Side-chain replacements in a minibinder against a bacterial restriction endonuclease

The starting design is a 64-residue minibinder that lays two helices against its target, a bacterial restriction endonuclease.

Starting design: MSELAQAWMGILFNYNRLYGKEPGALAFFQKMGRLLEEQRSELSEEDYQVILKEVKKLVKEASQ

Target sequence: MSVYIRVELQRQIRDCFGECCAYCRTAEFLTAMTFEFEHIIPLAVGGETVFENLCFACPSCNRYKGDRQTAIDSESGETVALFHPQEQVWGQHFSWSEMGTEMRGLTTVGRATIVGLQMNRPALMRARAMWVKLDEHPPKLT

Co-folded model of the target and the binder:
């Protein structure tokens, strides 16, 4: 049974993230999936159901994240915090490769989050390649 | 159905729902058909045939 989240709060979160996944930035429109309202700090470890602790996430990122708050940075081997979608700026931790198909980590947090949430898995990179040719990816970032 | 195949079906259905009657829909679906052939080796034969059927249907509908 999922945690109840008021409709007004759901609308605020969906709008805050532009109907895109907070982590991989995939737009909900591009998929056959219904994206989810997820606790950034999990309920299991005391996270609260408030705007500042909620994000909009694709089911895949949500599943890979699970109840974790950390992952291993692929370059240093160190355990670091996952990217926090409400407190950190996406563009300071991630960028897109020249072709737009690969997400690049710019920091220890960015690299750890990419690996931890498997945001460069082959199926997603192939989907991005299709979306790039359709002029639907990468998302316009600020 | 694989994750890649689900992505194919998702954008086909959503684009058609939102833009299927707009100018440019035919070109979009024809382009999807060409892109599908480029990615054929990444799909099971079963998934490819499901997607191909949908692309052909949408091209036909958009040409009318």
């Amino acid at each position: 049974m999922s945690v109840y989240i008021r409709v007004e709060l759901q609308r605020q979160i969906r709008d805050c993230f532009g109907e895109c996944c907070a982590y991989c930035r995939t737009a909900e429109f591009l998929t056959a999936m219904t994206f989810e309202f997820e606790h950034i700090i999990p309920l299991a470890v005391g996270g609260e159901t408030v705007f500042e602790n909620l994000c909009f996430a694709c089911p895949s990122c949500n599943r890979y994240k699970g109840d974790r708050q950390t992952a291993i940075d692929s370059e240093s081997g160190e355990t670091v915090a996952l990217f926090h979608p409400q407190e950190q700026v996406w563009g300071q931790h991630f960028s897109w490769s020249e072709m737009g198909t690969e997400m690049r980590g710019l920091t220890t947090v960015g690299r750890a989050t990419i690996v931890g949430l498997q945001m460069n898995r082959p199926a997603l990179m192939r989907a991005r390649a299709m979306w790039v040719k359709l002029d639907e990816h990468p998302p316009k970032l600020t | 159905m694989s994750e890649l195949a689900q992505a194919w079906m998702g954008i086909l259905f959503n684009y058609n729902r939102l833009y299927g009657k707009e100018p440019g829909a035919l070109a979009f679906f024809q382009k999807m058909g060409r892109l599908l052939e480029e990615q054929r080796s990444e799909l099971s034969e079963e998934d490819y045939q499901v997607i191909l059927k949908e692309v052909k249907k949408l091209v036909k509908e958009a040409s009318q």

All structures and binding outcomes here come from computation, not from experiment. Target residues are identified as such, and all others belong to the binder.

On helix 1, Asn14, Tyr15, Leu18 and Tyr19 gather around target Phe29, and Asn14 hydrogen-bonds to the backbone of target Phe29 and Thr31. Ile11 rests on target Leu30 and Met130, Trp8 on target Met130, and Leu4 on target Arg126 and Ala127, while Glu3 pairs with target Arg121.

On helix 2, Phe28, Lys31, Met32 and Leu35 surround target Leu134. Lys31 and Gln39 hydrogen-bond to the target backbone, and Glu38 and Glu42 form salt bridges with target Lys133 and Arg126, respectively. Each variant makes one replacement in the working design, meaning the best so far, and is compared with it.

Q: Is p.Glu42Lys a neutral change as far as predicted binding goes?

A: Yes, about neutral, so Glu42 stays. Lysine still lies against target Arg126, but like charges now meet where there was a salt bridge. That bridge apparently contributes little in this pose.

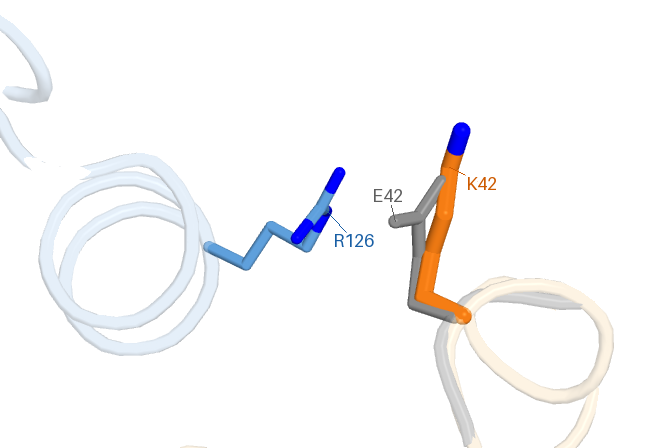
The p.Glu42Lys replacement beside target Arg126, with the old side chain gray, the new one orange and the target residue blue. Dashes in these pictures mark polar contacts in a single prediction; the text counts only contacts that most of the models share.

Q: Should p.Gln39Asn be avoided?

A: Not necessarily; it is predicted to be neutral, and Gln39 stays. The shorter amide loses the hydrogen bond to the backbone of target Arg126 and only grazes target Lys133. The Glu38 and Glu42 salt bridges also go, as does the contact of Ile11 with target Met130. The contacts do not explain why this costs so little.

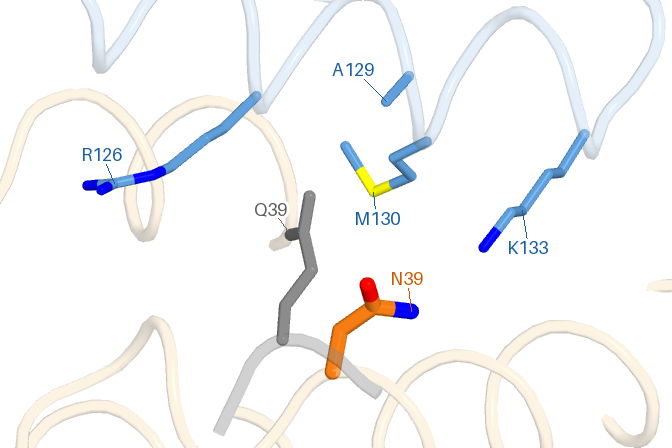
The p.Gln39Asn site with target Arg126, Ala129, Met130 and Lys133.

Q: Would p.Ala7Ile help or hurt the interaction with the target?

A: It is predicted to hurt badly, and is dropped. Ala7 lightly brushes target Leu30, Ala127, Met130 and Trp131. With isoleucine the binder cannot be placed reliably, which suggests too little room for a bulky, branched side chain.

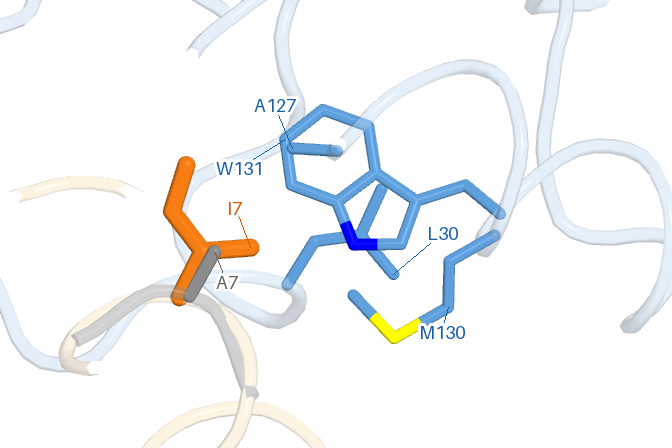
The p.Ala7Ile variant laid onto the earlier pose, with target Leu30, Ala127, Met130 and Trp131.

Q: Is p.Lys31Gly tolerated without loss of predicted affinity?

A: No, predicted affinity falls, so Lys31 stays. Lysine hydrogen-bonds to the backbone of target Lys133 and leans on target Leu134, whereas glycine makes no lasting contact and may also loosen the helix. A new contact between Ala7 and target Trp131 does not compensate.

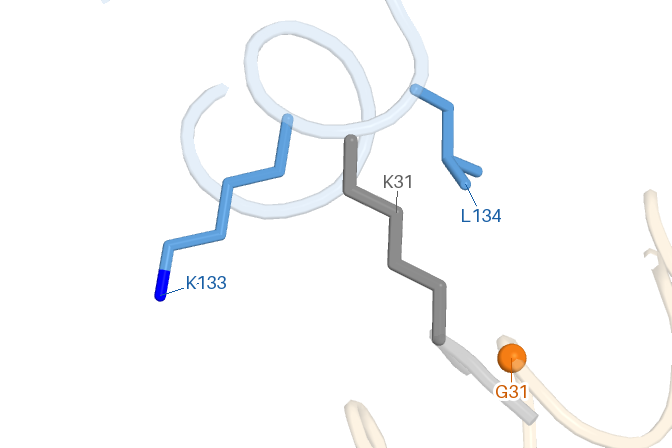
The p.Lys31Gly site with target Lys133 and Leu134.

Q: Is p.Ala7Ser a neutral change for modelled binding?

A: No, it is predicted to be detrimental, and Ala7 stays. Serine skims the same target residues as alanine. Its hydroxyl probably sits poorly in these largely nonpolar surroundings, so this position seems to suit something both small and nonpolar.

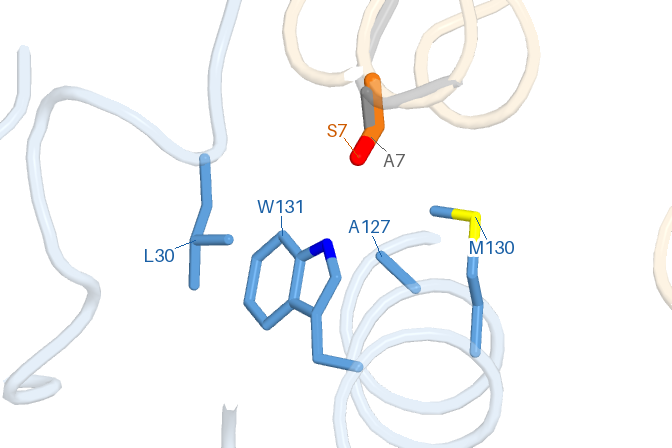
The p.Ala7Ser site with target Leu30, Ala127, Met130 and Trp131.

Q: Should p.Leu4Phe be avoided?

A: Not necessarily; computed binding is about the same, and Leu4 stays. Phenylalanine rests on target Arg126 and Ala127 as leucine does. Elsewhere, Ile11 leaves target Met130 and Gln39 loses its hydrogen bond, so the larger ring appears to bring no net benefit.

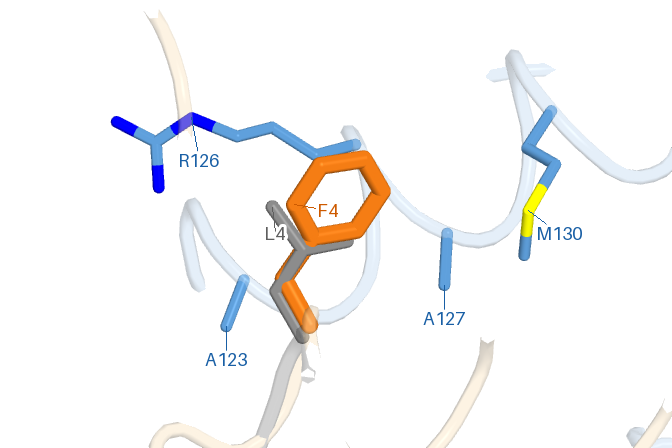
The p.Leu4Phe site with target Ala123, Arg126, Ala127 and Met130.

Q: Would p.Leu35Glu help or hurt the interaction?

A: It is predicted to hurt, and is not kept. Leucine lies against target Lys133 and Leu134; glutamate forms a salt bridge with the first but leaves the second. Ala7 gains target Trp131, while Glu3 loses its packing against target Arg121 and Tyr19 leaves target Phe29. The new bridge seemingly cannot repay these losses.

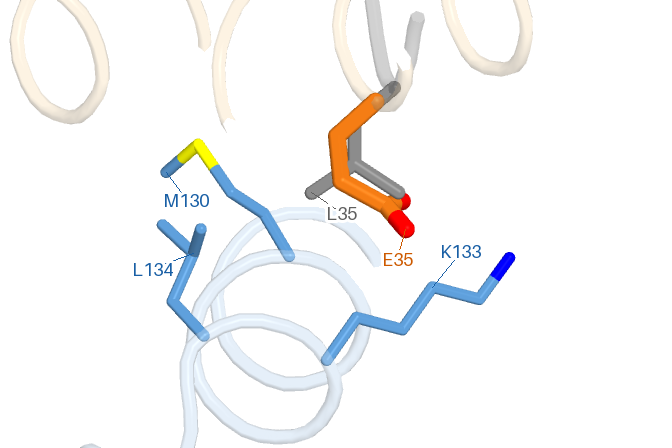
The p.Leu35Glu site with target Met130, Lys133 and Leu134.

Q: Is p.Tyr15Val tolerated without loss of computed affinity?

A: No, computed affinity is lower, and Tyr15 stays. The tyrosine ring lies against target Phe29, and with valine no dependable pose emerges. Valine is probably too short to cover that ring.

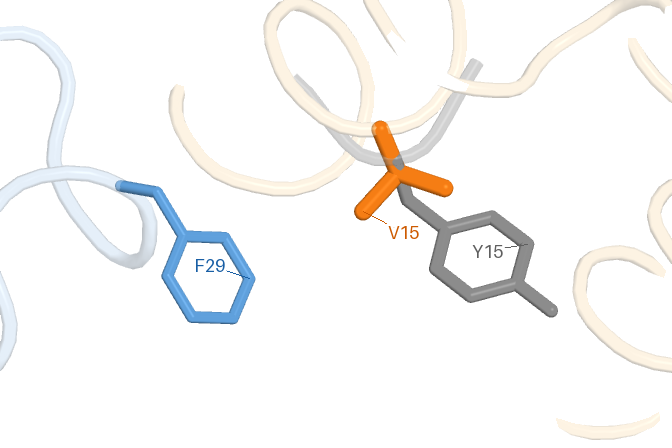
The p.Tyr15Val site with target Phe29.

Q: Is p.Tyr15Gln neutral as far as predicted binding goes?

A: No, it is detrimental in the model and is set aside. Glutamine hydrogen-bonds to target Glu136 but gives up target Phe29, as do Leu18 and Tyr19. Both replacements at position 15 suggest that its aromatic ring helps hold this hydrophobic cluster together.

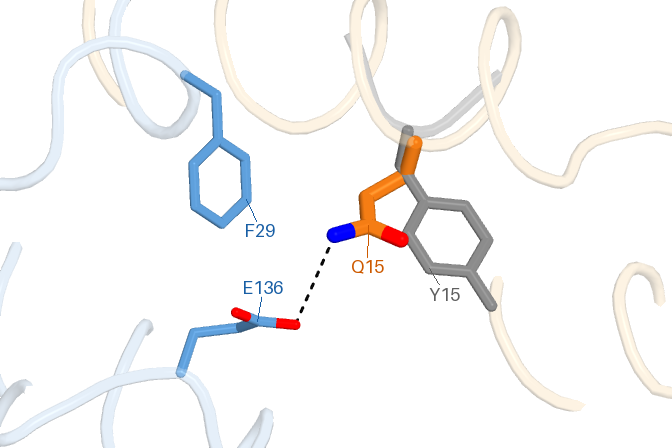
The p.Tyr15Gln site with target Phe29 and Glu136.

Q: Should p.Glu3Leu be avoided?

A: Not necessarily; it is predicted to be neutral, and Glu3 stays. Contacts with target Arg121 and Ala123 disappear, including the salt bridge, and leucine only grazes target Met130. The binder shifts: Leu4 leaves target Arg126 and Ala127, Trp8 moves from target Met130 to Leu134, and Ile11 gains target Phe29 and Leu134. Gains and losses may roughly cancel.

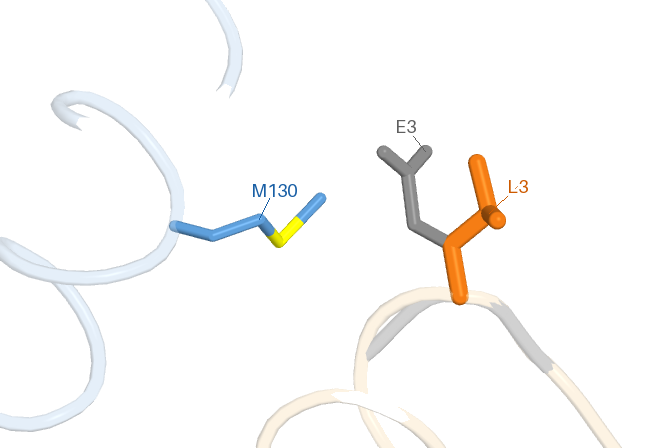
The p.Glu3Leu site with target Met130, the old binder laid onto the new pose.

Q: Would p.Gly10Thr help or hurt the interaction with the target?

A: It is predicted to help, and this variant becomes the working design. Glycine hardly reaches target residues Phe29 to Ala32, whereas threonine settles against target Thr31. The pose shifts, bringing Trp8 onto target Leu134 and Ile11 onto target Phe29, while Glu3 trades target Arg121 and Ala123 for a salt bridge with target Arg126. The gain may reflect both the filled gap and the new seating.

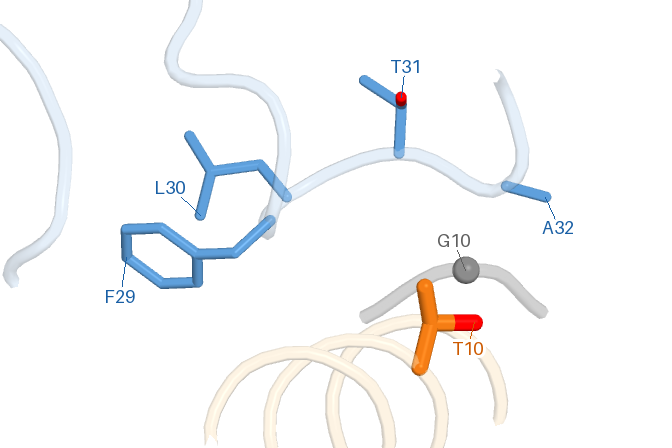
The p.Gly10Thr site with target Phe29, Leu30, Thr31 and Ala32.

Q: Is p.Glu42Pro tolerated without loss of predicted affinity?

A: No, predicted affinity falls sharply, and Glu42 stays. In the new pose, Glu42 forms a salt bridge with target Lys133. Proline holds no stable contact, and Gln39 loses its hydrogen bond to that same target residue's backbone. Lacking a backbone amide hydrogen, proline probably also distorts helix 2.

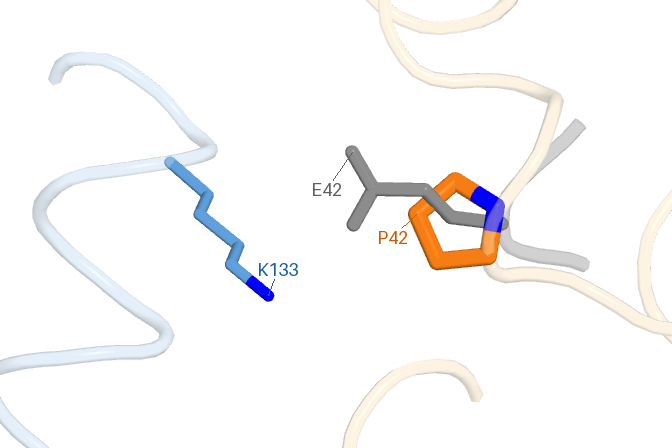
The p.Glu42Pro site with target Lys133.

Q: Is p.Glu42Ser a neutral change for computed binding?

A: No, it is predicted to be detrimental, though less so than proline, and is dropped. Serine loses the bridge to target Lys133 and finds no lasting substitute. Since lysine is tolerated here in the starting pose, the acid's value seems to depend on which partner the pose offers.

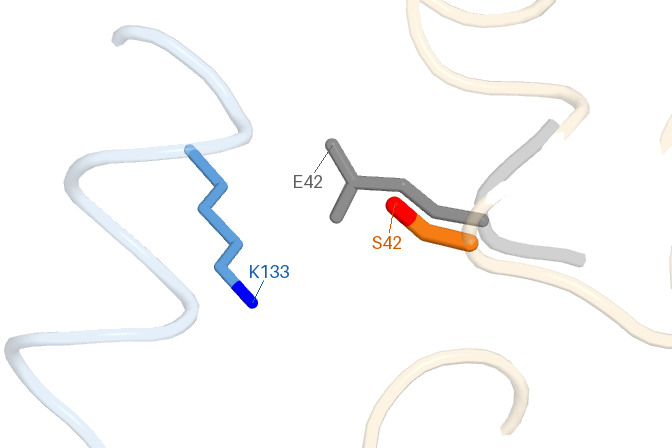
The p.Glu42Ser site with target Lys133.

Q: Should p.Glu3Gly be avoided?

A: Yes, predicted binding drops, so Glu3 stays. Glutamate pairs with target Arg126 and rests on target Met130. Glycine keeps only a faint touch on that methionine, although Ala7 now settles against it. Unlike the earlier leucine, glycine favors helices poorly and brings few compensating contacts, which may explain the difference.

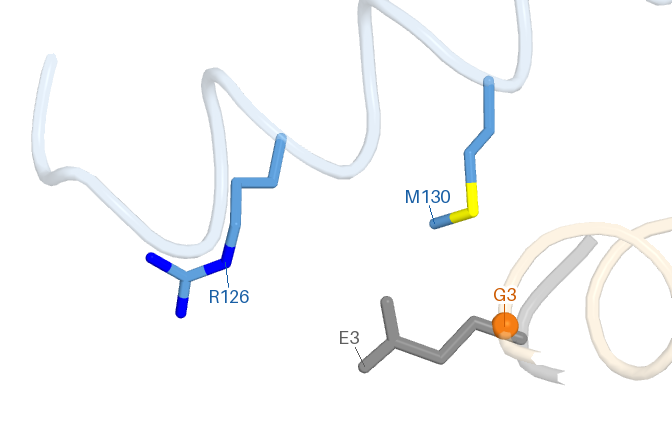
The p.Glu3Gly site with target Arg126 and Met130.

Q: Would p.Asn14Leu help or hurt the interaction?

A: It is predicted to hurt severely, and Asn14 stays. Asparagine lies against target Phe29 and hydrogen-bonds to the backbone of target Phe29 and Thr31. Leucine is similar in size but cannot make those bonds, and the variant has no trustworthy pose. The amide probably anchors helix 1.

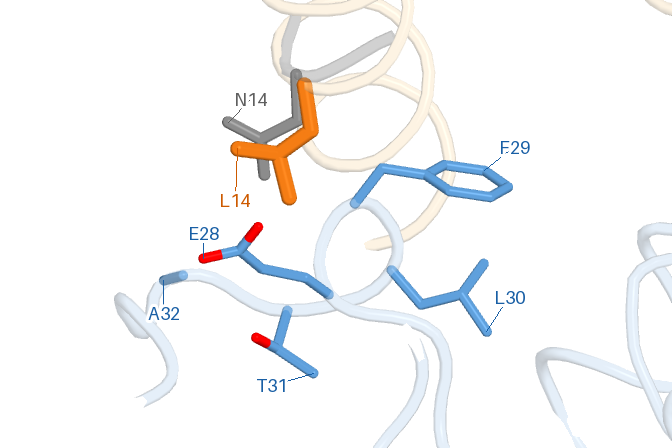
The p.Asn14Leu variant laid onto the earlier pose, with target residues Glu28 to Ala32.

Q: Is p.Leu35Asn tolerated without loss of modelled affinity?

A: Yes, and modelled affinity even improves, so Asn35 joins Thr10 in the working design. Where leucine simply rests on target Leu134, asparagine hydrogen-bonds to its backbone. Leu18 also gains target Glu28, while Asn14 loses its bond to target Phe29. A hydrogen-bonding side chain seems to suit this site in the current pose.

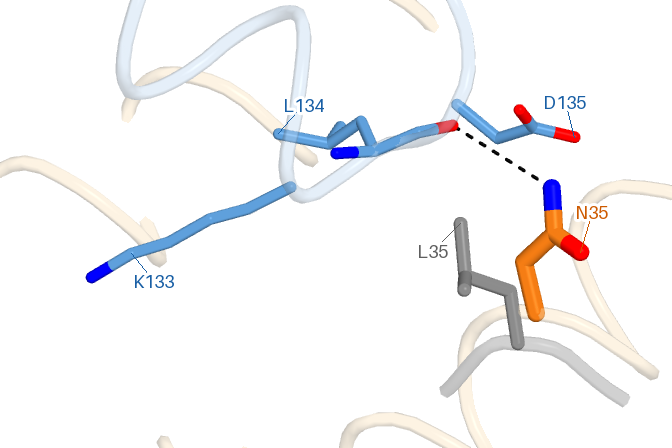
The p.Leu35Asn site with target Lys133, Leu134 and Asp135.

Q: Is p.Asn14Tyr neutral as far as predicted binding goes?

A: No, it is predicted to be highly detrimental, and is dropped. Asn14 still contacts target Phe29 and bonds to the backbone of target Thr31, but with tyrosine the binder finds no reliable placement. The ring is likely too large, and both replacements here point to a need for a compact hydrogen-bonding group.

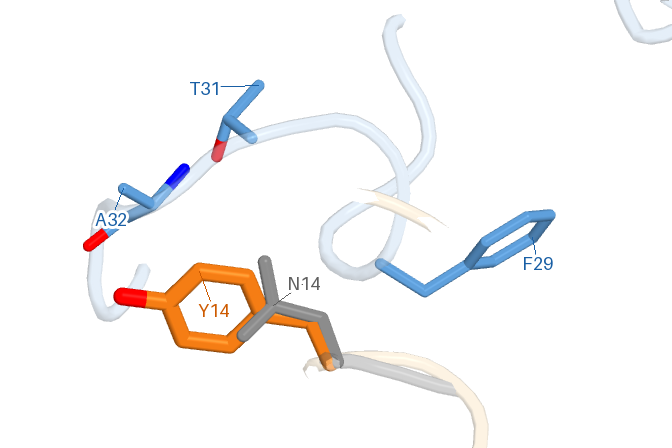
The p.Asn14Tyr variant laid onto the earlier pose, with target Phe29, Thr31 and Ala32.

Q: Should p.Asn35Lys be avoided?

A: No, it boosts predicted binding and enters the working design. Lysine keeps the hydrogen bond to the backbone of target Leu134, lies along target Leu134 and Asp135, and forms a salt bridge with target Glu136, although Ile11 loses target Leu134. It appears to combine leucine's packing and asparagine's bonding with a complementary charge. These acidic neighbors may also contribute to glutamate's poor showing here, though that variant belongs to the earlier pose.

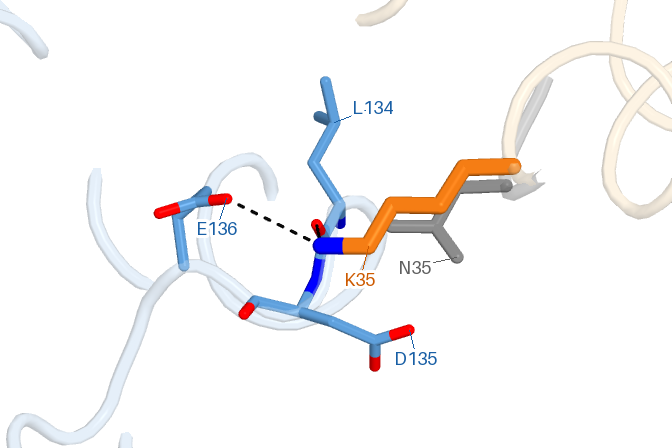
The p.Asn35Lys site with target Leu134, Asp135 and Glu136.

The best design overall carries p.Gly10Thr and p.Leu35Lys, the latter reached by way of asparagine. It is predicted to bind far better than the starting design, and its interface is modelled with confidence.

Final design: MSELAQAWMTILFNYNRLYGKEPGALAFFQKMGRKLEEQRSELSEEDYQVILKEVKKLVKEASQ

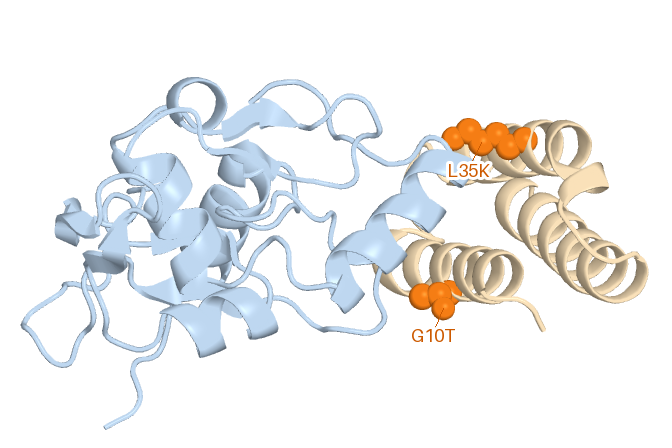
The whole final complex, with the target pale blue, the binder pale orange and the side chains that differ from the start as orange spheres.

The predictions favor a binder that surrounds target Phe29 with nonpolar and aromatic side chains, here Ile11, Tyr15, Leu18, Tyr19 and Phe28. Beside this cluster they favor asparagine at 14, bonded to the backbone of target Thr31, and threonine at 10 against the same residue. Small, nonpolar Ala7 joins Leu4 on target Met130, while Trp8 covers target Leu134.

On helix 2 they favor matched charges and hydrogen bonds to the target backbone. Lys31 and Lys35 pair with target Glu136, Lys35 also bonds to target Leu134, and Gln39 and Glu42 hold target Lys133. They argue against bulk or a hydroxyl at 7, leucine or tyrosine at 14, losing the ring at 15, an acid at 35, glycine at 3 or 31, and serine or especially proline at 42.